User: The target is ribosomal RNA large subunit methyltransferase H from Bacillota: MKITLLAVGSLKEEYFRRAAEEYMMRLAPYAEVKIIEIPEYKTTPSASIANLEQALDREGAAIIKSIPKGSVPIALAIEATPQSSLQFASYLGRLRDSGQGQVCFIIGGSHGLSDAAKRACTDKLSFGPLTLPHQLARIILLEQIYRAFKIMRNEPYHK

The starting design is a 76-residue minibinder: GKEAFIKAVLKWAEKIAKLPEEEAKEQFSILLRVFYFAAKRGGEEEDFEELVKEIEKNYDPSFSDLDKLLEELKNQ

Backbone model:
Amino acid sequence: MKITLLAVGSLKEEYFRRAAEEYMMRLAPYAEVKIIEIPEYKTTPSASIANLEQALDREGAAIIKSIPKGSVPIALAIEATPQSSLQFASYLGRLRDSGQGQVCFIIGGSHGLSDAAKRACTDKLSFGPLTLPHQLARIILLEQIYRAFKIMRNEPYHK
Amino acid sequence: GKEAFIKAVLKWAEKIAKLPEEEAKEQFSILLRVFYFAAKRGGEEEDFEELVKEIEKNYDPSFSDLDKLLEELKNQ
């Protein structure tokens, strides 16, 4: 499988970067994984609604342009029905077995995702009801992908 | 830095503790693995041990399998 994480913003804290590096190393035997970072458009503390919408639109346009050709684009969205690790593994397995083995997970920044970016996605996913910082959401996605491969391969890896 | 990450993880743990038991159990497993791998990669396993003590002491997730999870993580 080829998996792209298309994420707004960077991992600013050393512990987040360490976590991401560990998962990238652990995923290497299972899949070709690539991370593409989209610049987060900063707003001022006094940003108007219009300024926030403009930032989202710029991020959204960059996201849409960066979706790899032939990939299945999937948004990480809190409003989606949460999936268990078993359900997520089944979902990835179905994509692989149906010839849709190129997947692009899309993670918004601190402003979320524009409607245009969401409409460009085939599916939406959630791994729980909690709203979490976008840096942490990226690491959680990496853990869930790793769990999914362990489950698909019947390798021991408890939840 | 390190303090910002630990603060984020502790806030995460606090939110998980308010979930129904089955959801909380899965979410704590995810949290512990994420933190453990980050701490181990940096040679800072002591930070992970301190986090676990804080979670057990202050949030008691009613998660009876914590000792088993910790043992399994050491074998990863």

Where does it sit?

Reply: Binder helices 1 and 2 lie across a hydrophobic patch that includes target Y15, F16, Y23, L136, I139 and I140. The target loop from F127 to P133 borders it, as do charged residues such as R18, E22, R26, E143 and R147. All structures and binding effects here are computed, and only experiments could confirm them. Each step is compared with the reference, the best design so far.

User: What happens when the binder takes F to I at position 5, A to I at 38 and Q to L at 76?

Reply: The design is far inferior by the score. In helix 1, I5 keeps the phenylalanine's contacts with target Y15 and F16. In helix 2, the bulkier I38 trades target A19 for F16, and the terminal L76 lets go of target Y157. Crowding at 38 is plausible, but no change is isolated.

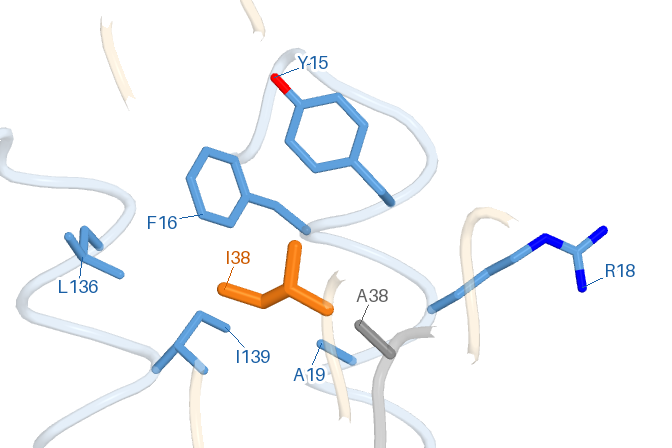
A to I at position 38 beside target Y15, F16 and A19, with the old side chain gray, the new one orange and target residues blue. The close-ups each come from a single predicted structure, whose polar contacts are dashed; only those that persist from model to model count as bonds in the text.

User: And E to Q at position 26 with V to F at 34?

Reply: This pair is predicted to weaken binding. Both are in helix 2. Q26 loses the glutamate's hydrogen bonds to target S85, while F34 keeps target Y23 and I139 but swaps E143 for L136. The ring may be too large for the valine's space.

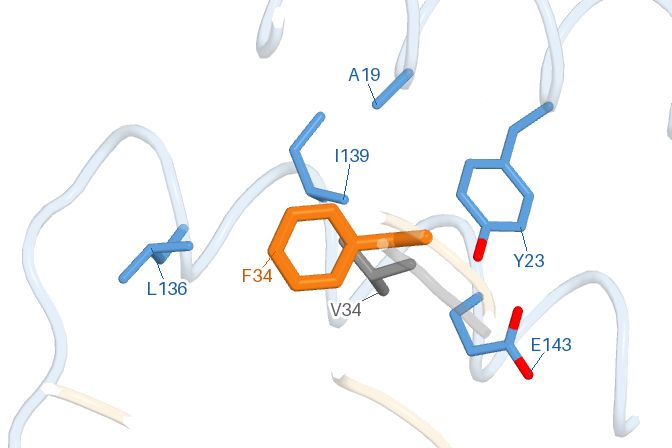
V to F at position 34, with target Y23, L136, I139 and E143.

User: How about G to S at position 1, A to L at 4 and A to R at 38?

Reply: They are expected to reduce affinity sharply. The complex cannot be placed reliably, so the new contacts are unknown. In the reference, G1 and A4 touch target E13, and A38 rests on target Y15 and A19, a spot that may lack room for a long, charged arginine.

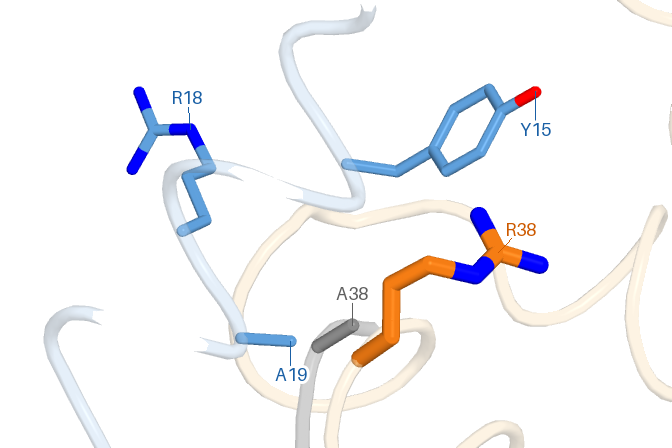
A to R at position 38, with target Y15, R18 and A19.

User: What does K to Q at position 15 do?

Reply: It is predicted to strengthen binding, and this design becomes the reference. Like the lysine, Q15 in helix 1 lies against target L130 and hydrogen-bonds to the backbone of T131, but it now also packs against T131. A shorter, neutral amide seems to fit this loop more closely.

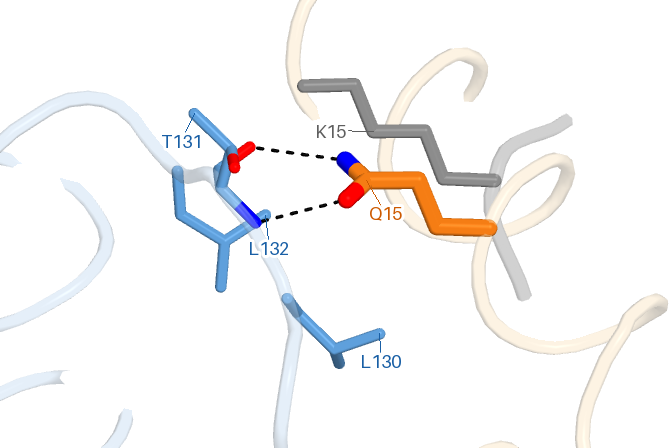
K to Q at position 15, with target L130, T131 and L132.

User: What about A to L at position 8, W to Q at 12 and E to D at 26?

Reply: The score is about level, so the reference stays. In helix 1, L8 presses on target F16, P133 and L136, which alanine only grazes. Q12 keeps target L132 and L136 but loses I140. D26 exchanges the bonds to target S85 for a salt bridge with R147. Gains and losses may cancel.

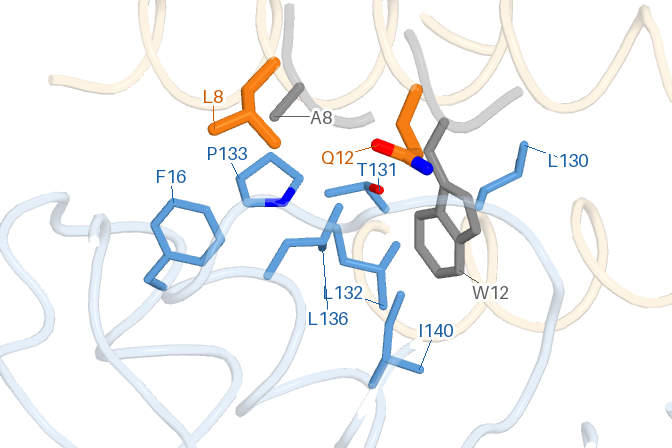
W to Q at position 12 and A to L at 8, with target F16, L132, P133, L136 and I140.

User: And K to E at position 2, L to I at 19 and F to R at 37?

Reply: Predicted binding weakens greatly. E2 leaves target Y15, and the loop residue I19 shifts from target P129 to L130. F37 in helix 2 lies over target E22, Y23 and R26. Arginine there gains hydrogen bonds to target Y23 and Y157 and a salt bridge with E143, but brings positive charge near R26, which may contribute to the loss.

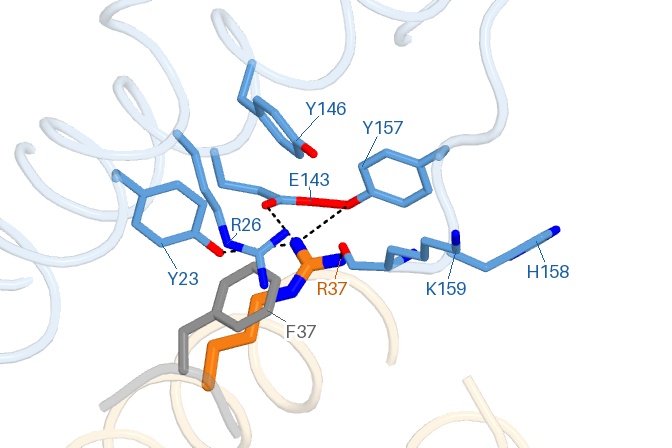
F to R at position 37, with target Y23, R26, E143 and Y157.

User: How does E to Q at position 26 fare with R to E at 33?

Reply: Expected affinity is essentially unchanged, and neither is kept. Q26 again loses target S85. R33 in helix 2 sits near the positive target R147, whereas E33 hydrogen-bonds to target Y23 but sits near the negative E143. One repulsion may simply replace another.

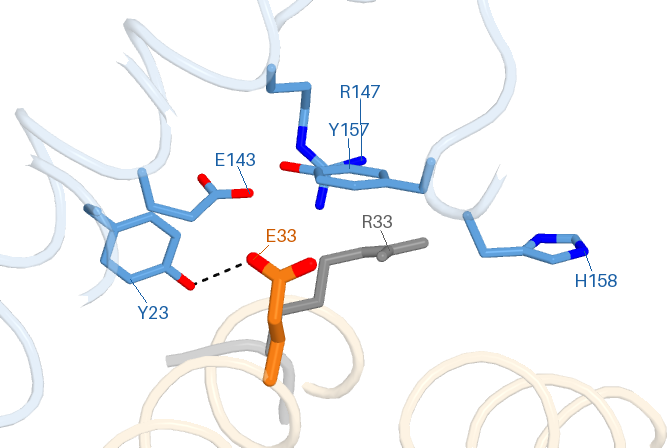
R to E at position 33, with target Y23, E143, R147 and Y157.

User: What of R to K at position 33, V to F at 34 and F to Q at 37?

Reply: This combination is far inferior by the score. No dependable binding arrangement emerges. All three positions normally face the target, together covering its Y23, I139 and E143, so reshaping them at once may spoil the fit of helix 2.

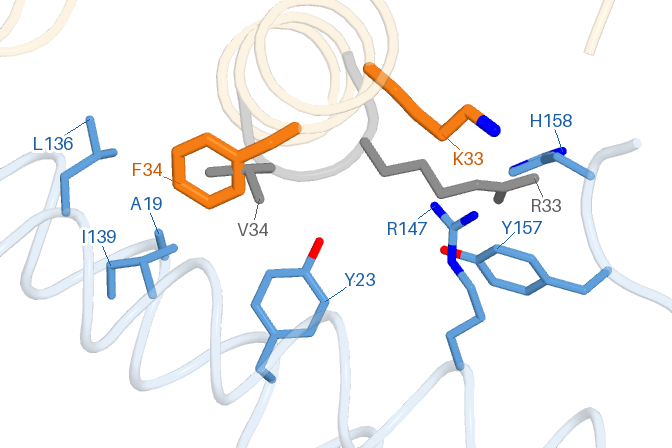
R to K at position 33 and V to F at 34, with target Y23, I139, R147 and Y157.

User: And F to W at position 5 with E to D at 26?

Reply: Together they are expected to reduce affinity. W5 adds target L136 to Y15 and F16, but binder K2 and A4 lose their contacts, so the larger ring may displace the start of helix 1. D26 again leaves target S85 for R147.

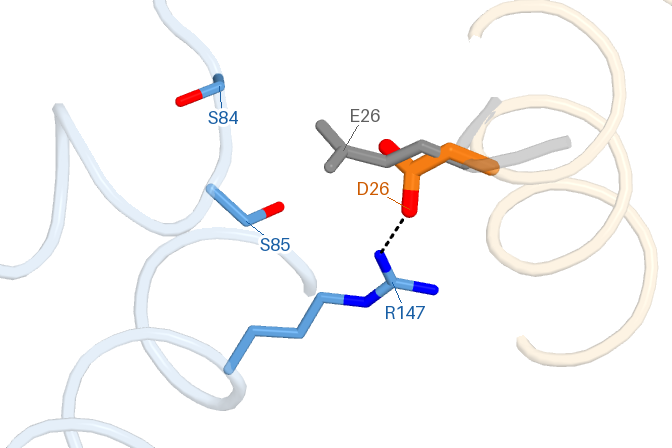
E to D at position 26, with target S84, S85 and R147.

User: What follows from Q to E at position 15 and E to S at 44?

Reply: Binding is predicted to weaken. E15 keeps target L130 but loses the hydrogen bond to the T131 backbone, perhaps because a carboxylate cannot donate one. In the loop after helix 2, the short S44 gives up a hydrogen bond to target Y15 and a salt bridge with R18. Either loss could matter.

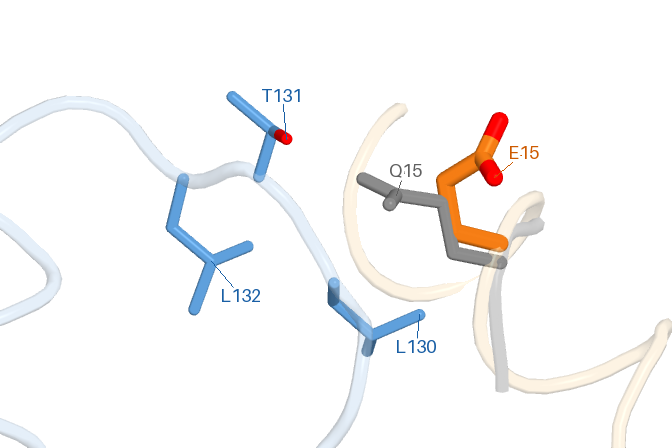
Q to E at position 15, with target L130, T131 and L132.

User: How about A to I at position 8 and E to H at 26?

Reply: The score hardly moves, and the reference stands. I8 packs against target F16, while H26 only brushes target S85, R147 and their neighbors. The glutamate's hydrogen bonds to S85 therefore look dispensable in some combinations.

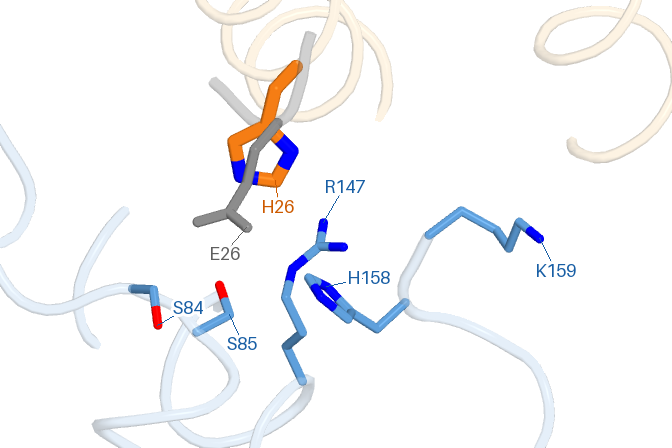
E to H at position 26, with target S84, S85, R147, H158 and K159.

User: And I to V at position 30 with S to F at 64?

Reply: The pair is superior by the score and is carried forward. In helix 2, the smaller V30 packs against target R147, where isoleucine rests on E143. Position 64 is in a loop and has no lasting target contact as either residue. The contacts do not clearly explain the gain.

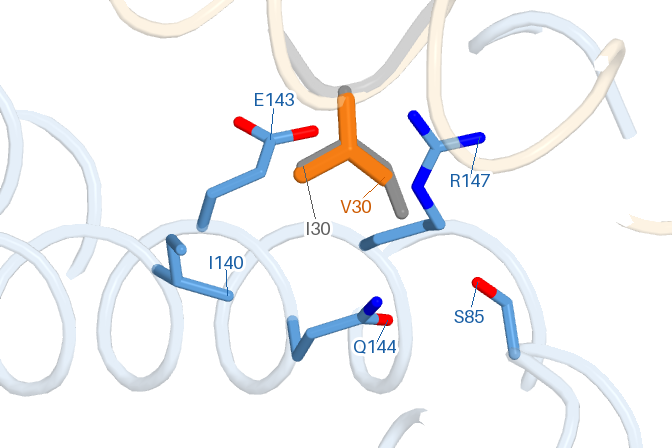
I to V at position 30, with target I140, E143, Q144 and R147.

User: What does Q to M at position 27 do?

Reply: It is expected to reduce affinity. Q27 in helix 2 hydrogen-bonds to the backbone of target F127. Methionine has no amide and merely skims target F127, L130 and Q144, so the lost bond is the likely cause.

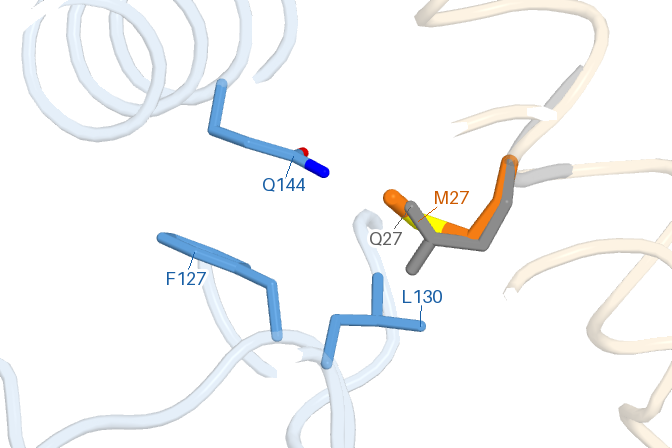
Q to M at position 27, with target F127, L130 and Q144.

User: What about W to M at position 12, E to Q at 23 and Q to E at 76?

Reply: These are expected to enhance affinity, and all three enter the reference. The flexible M12 keeps the tryptophan's contacts with target L132, L136 and I140, while binder A8 gains target P133, and binder I16 and Q27 gain L130. Helix 1 may be settling closer. E76 leaves target Y157 for a salt bridge with R26 and a hydrogen bond to Y146. Position 23 makes no stable contact before or after. The credit cannot be divided.

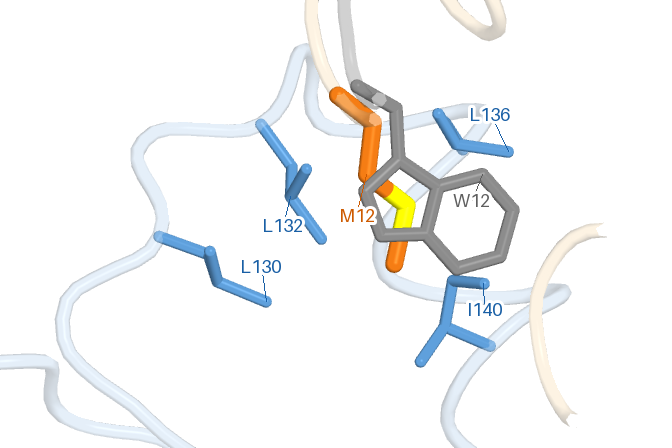
W to M at position 12, with target L130, L132, L136 and I140.

User: And E to L at position 26 with V to A at 34?

Reply: They are predicted to weaken binding substantially. L26 loses target S84 and S85, and A34 scarcely reaches target Y23 and I139, against which valine packs. Since other replacements at 26 can be tolerated, a gap at 34 is a reasonable suspect.

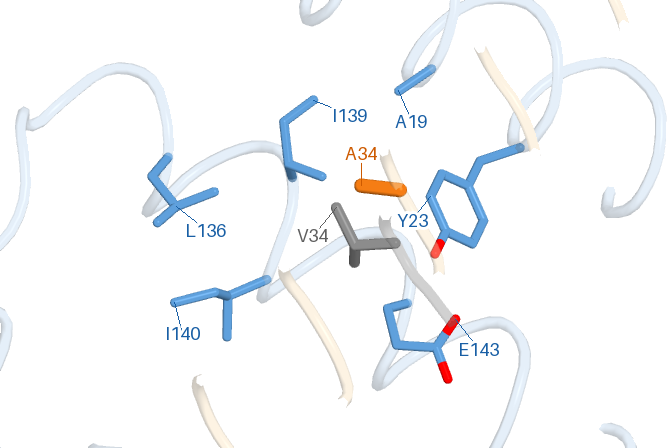
V to A at position 34, with target Y23, I139 and E143.

User: How does A to L at position 8 fare with S to I at 29?

Reply: Expected affinity falls steeply. L8 trades target L136 for F16, and binder M12 loses target L132 and I140. In helix 2, I29 touches target H158 and K159 but cannot make serine's hydrogen bond to R147. Leucine at 8 is tolerated in the design with Q12, so any crowding would depend on its neighbors.

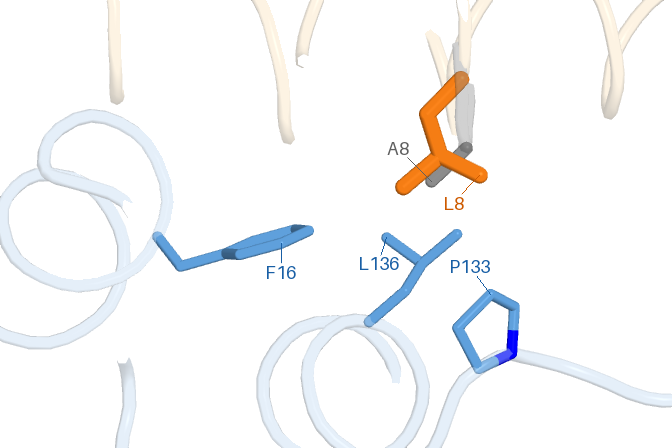
A to L at position 8, with target F16, P133 and L136.

User: What about F to H at position 5 and E to R at 44?

Reply: The result is inferior by the score. The more polar H5 keeps target Y15 but loses F16. R44 forfeits the hydrogen bond to target Y15 and the salt bridge with R18, whose charge it now shares. Both could contribute.

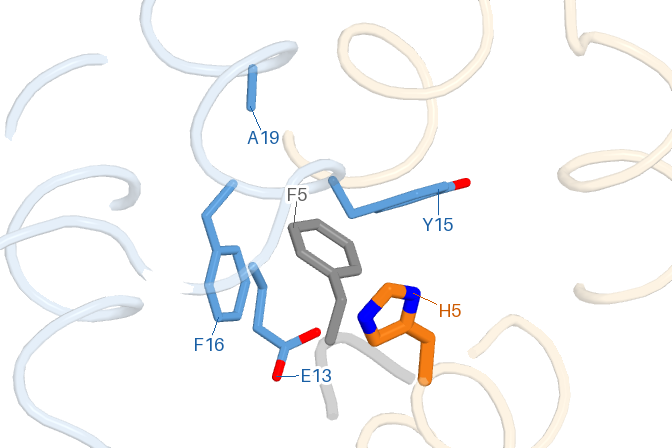
F to H at position 5, with target E13, Y15, F16 and A19.

User: And A to S at position 4, K to R at 40 and F to L at 48?

Reply: This set is predicted to weaken binding. S4 still touches target E13. Unlike the lysine, R40 in helix 2 forms a salt bridge with target E22, though it lies near the positive R26. Position 48 in helix 3 stays off the target, so a smaller residue might affect the binder's own packing. The contacts leave the cause unclear.

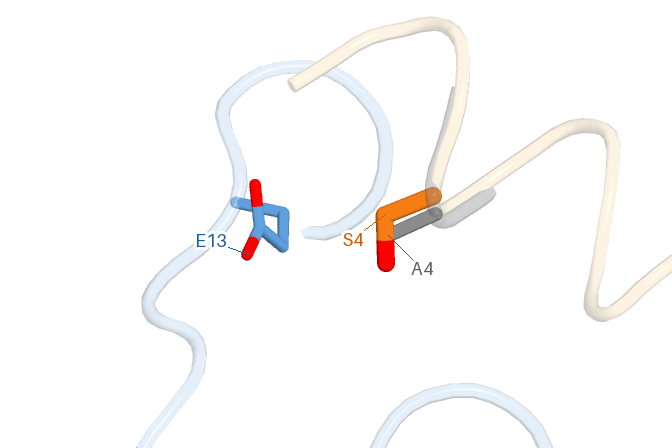
A to S at position 4, with target E13.

User: Which design is best overall, and what does this target want?

Reply: The best is the current reference, far superior to the start by the score and with a confidently modelled interface: GKEAFIKAVLKMAEQIAKLPEEQAKEQFSVLLRVFYFAAKRGGEEEDFEELVKEIEKNYDPSFFDLDKLLEELKNE

It carries K to Q at position 15, I to V at 30, S to F at 64, W to M at 12, E to Q at 23 and Q to E at 76.

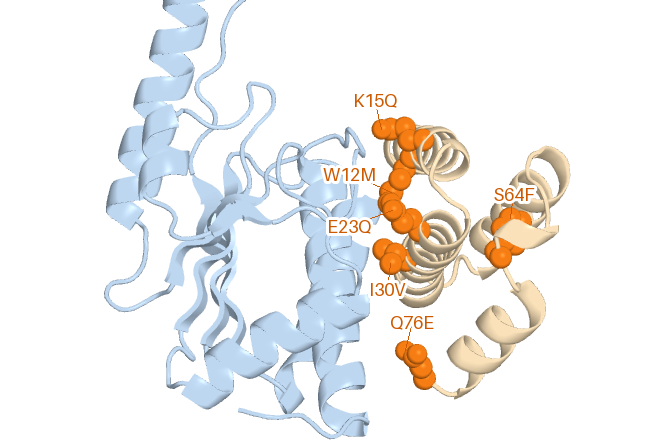
The whole final complex, with the target pale blue, the binder pale orange and side chains that differ from the start as orange spheres.

The predictions favor hydrophobic side chains of matched size in the center: binder F5 on target Y15 and F16, M12 on L132, L136 and I140, V34 on Y23 and I139, F37 on Y23 and R26, and a small A38 on Y15 and A19.

The clearest evidence, from single changes, favors glutamines at binder positions 15 and 27, bonded to the target backbone at T131 and F127. Around the rim, the favored design pairs binder E44 with target R18, E76 with R26 and S29 with R147. Binder R41 also bridges target E21 and E22, though it is never varied. Positions 26 and 33 appear more forgiving.

The predictions argue against bulk at 38, a larger or smaller residue at 34, replacing the phenylalanines at 5 and 37, and losing the acid at 44, although each of these warnings rests on combined changes.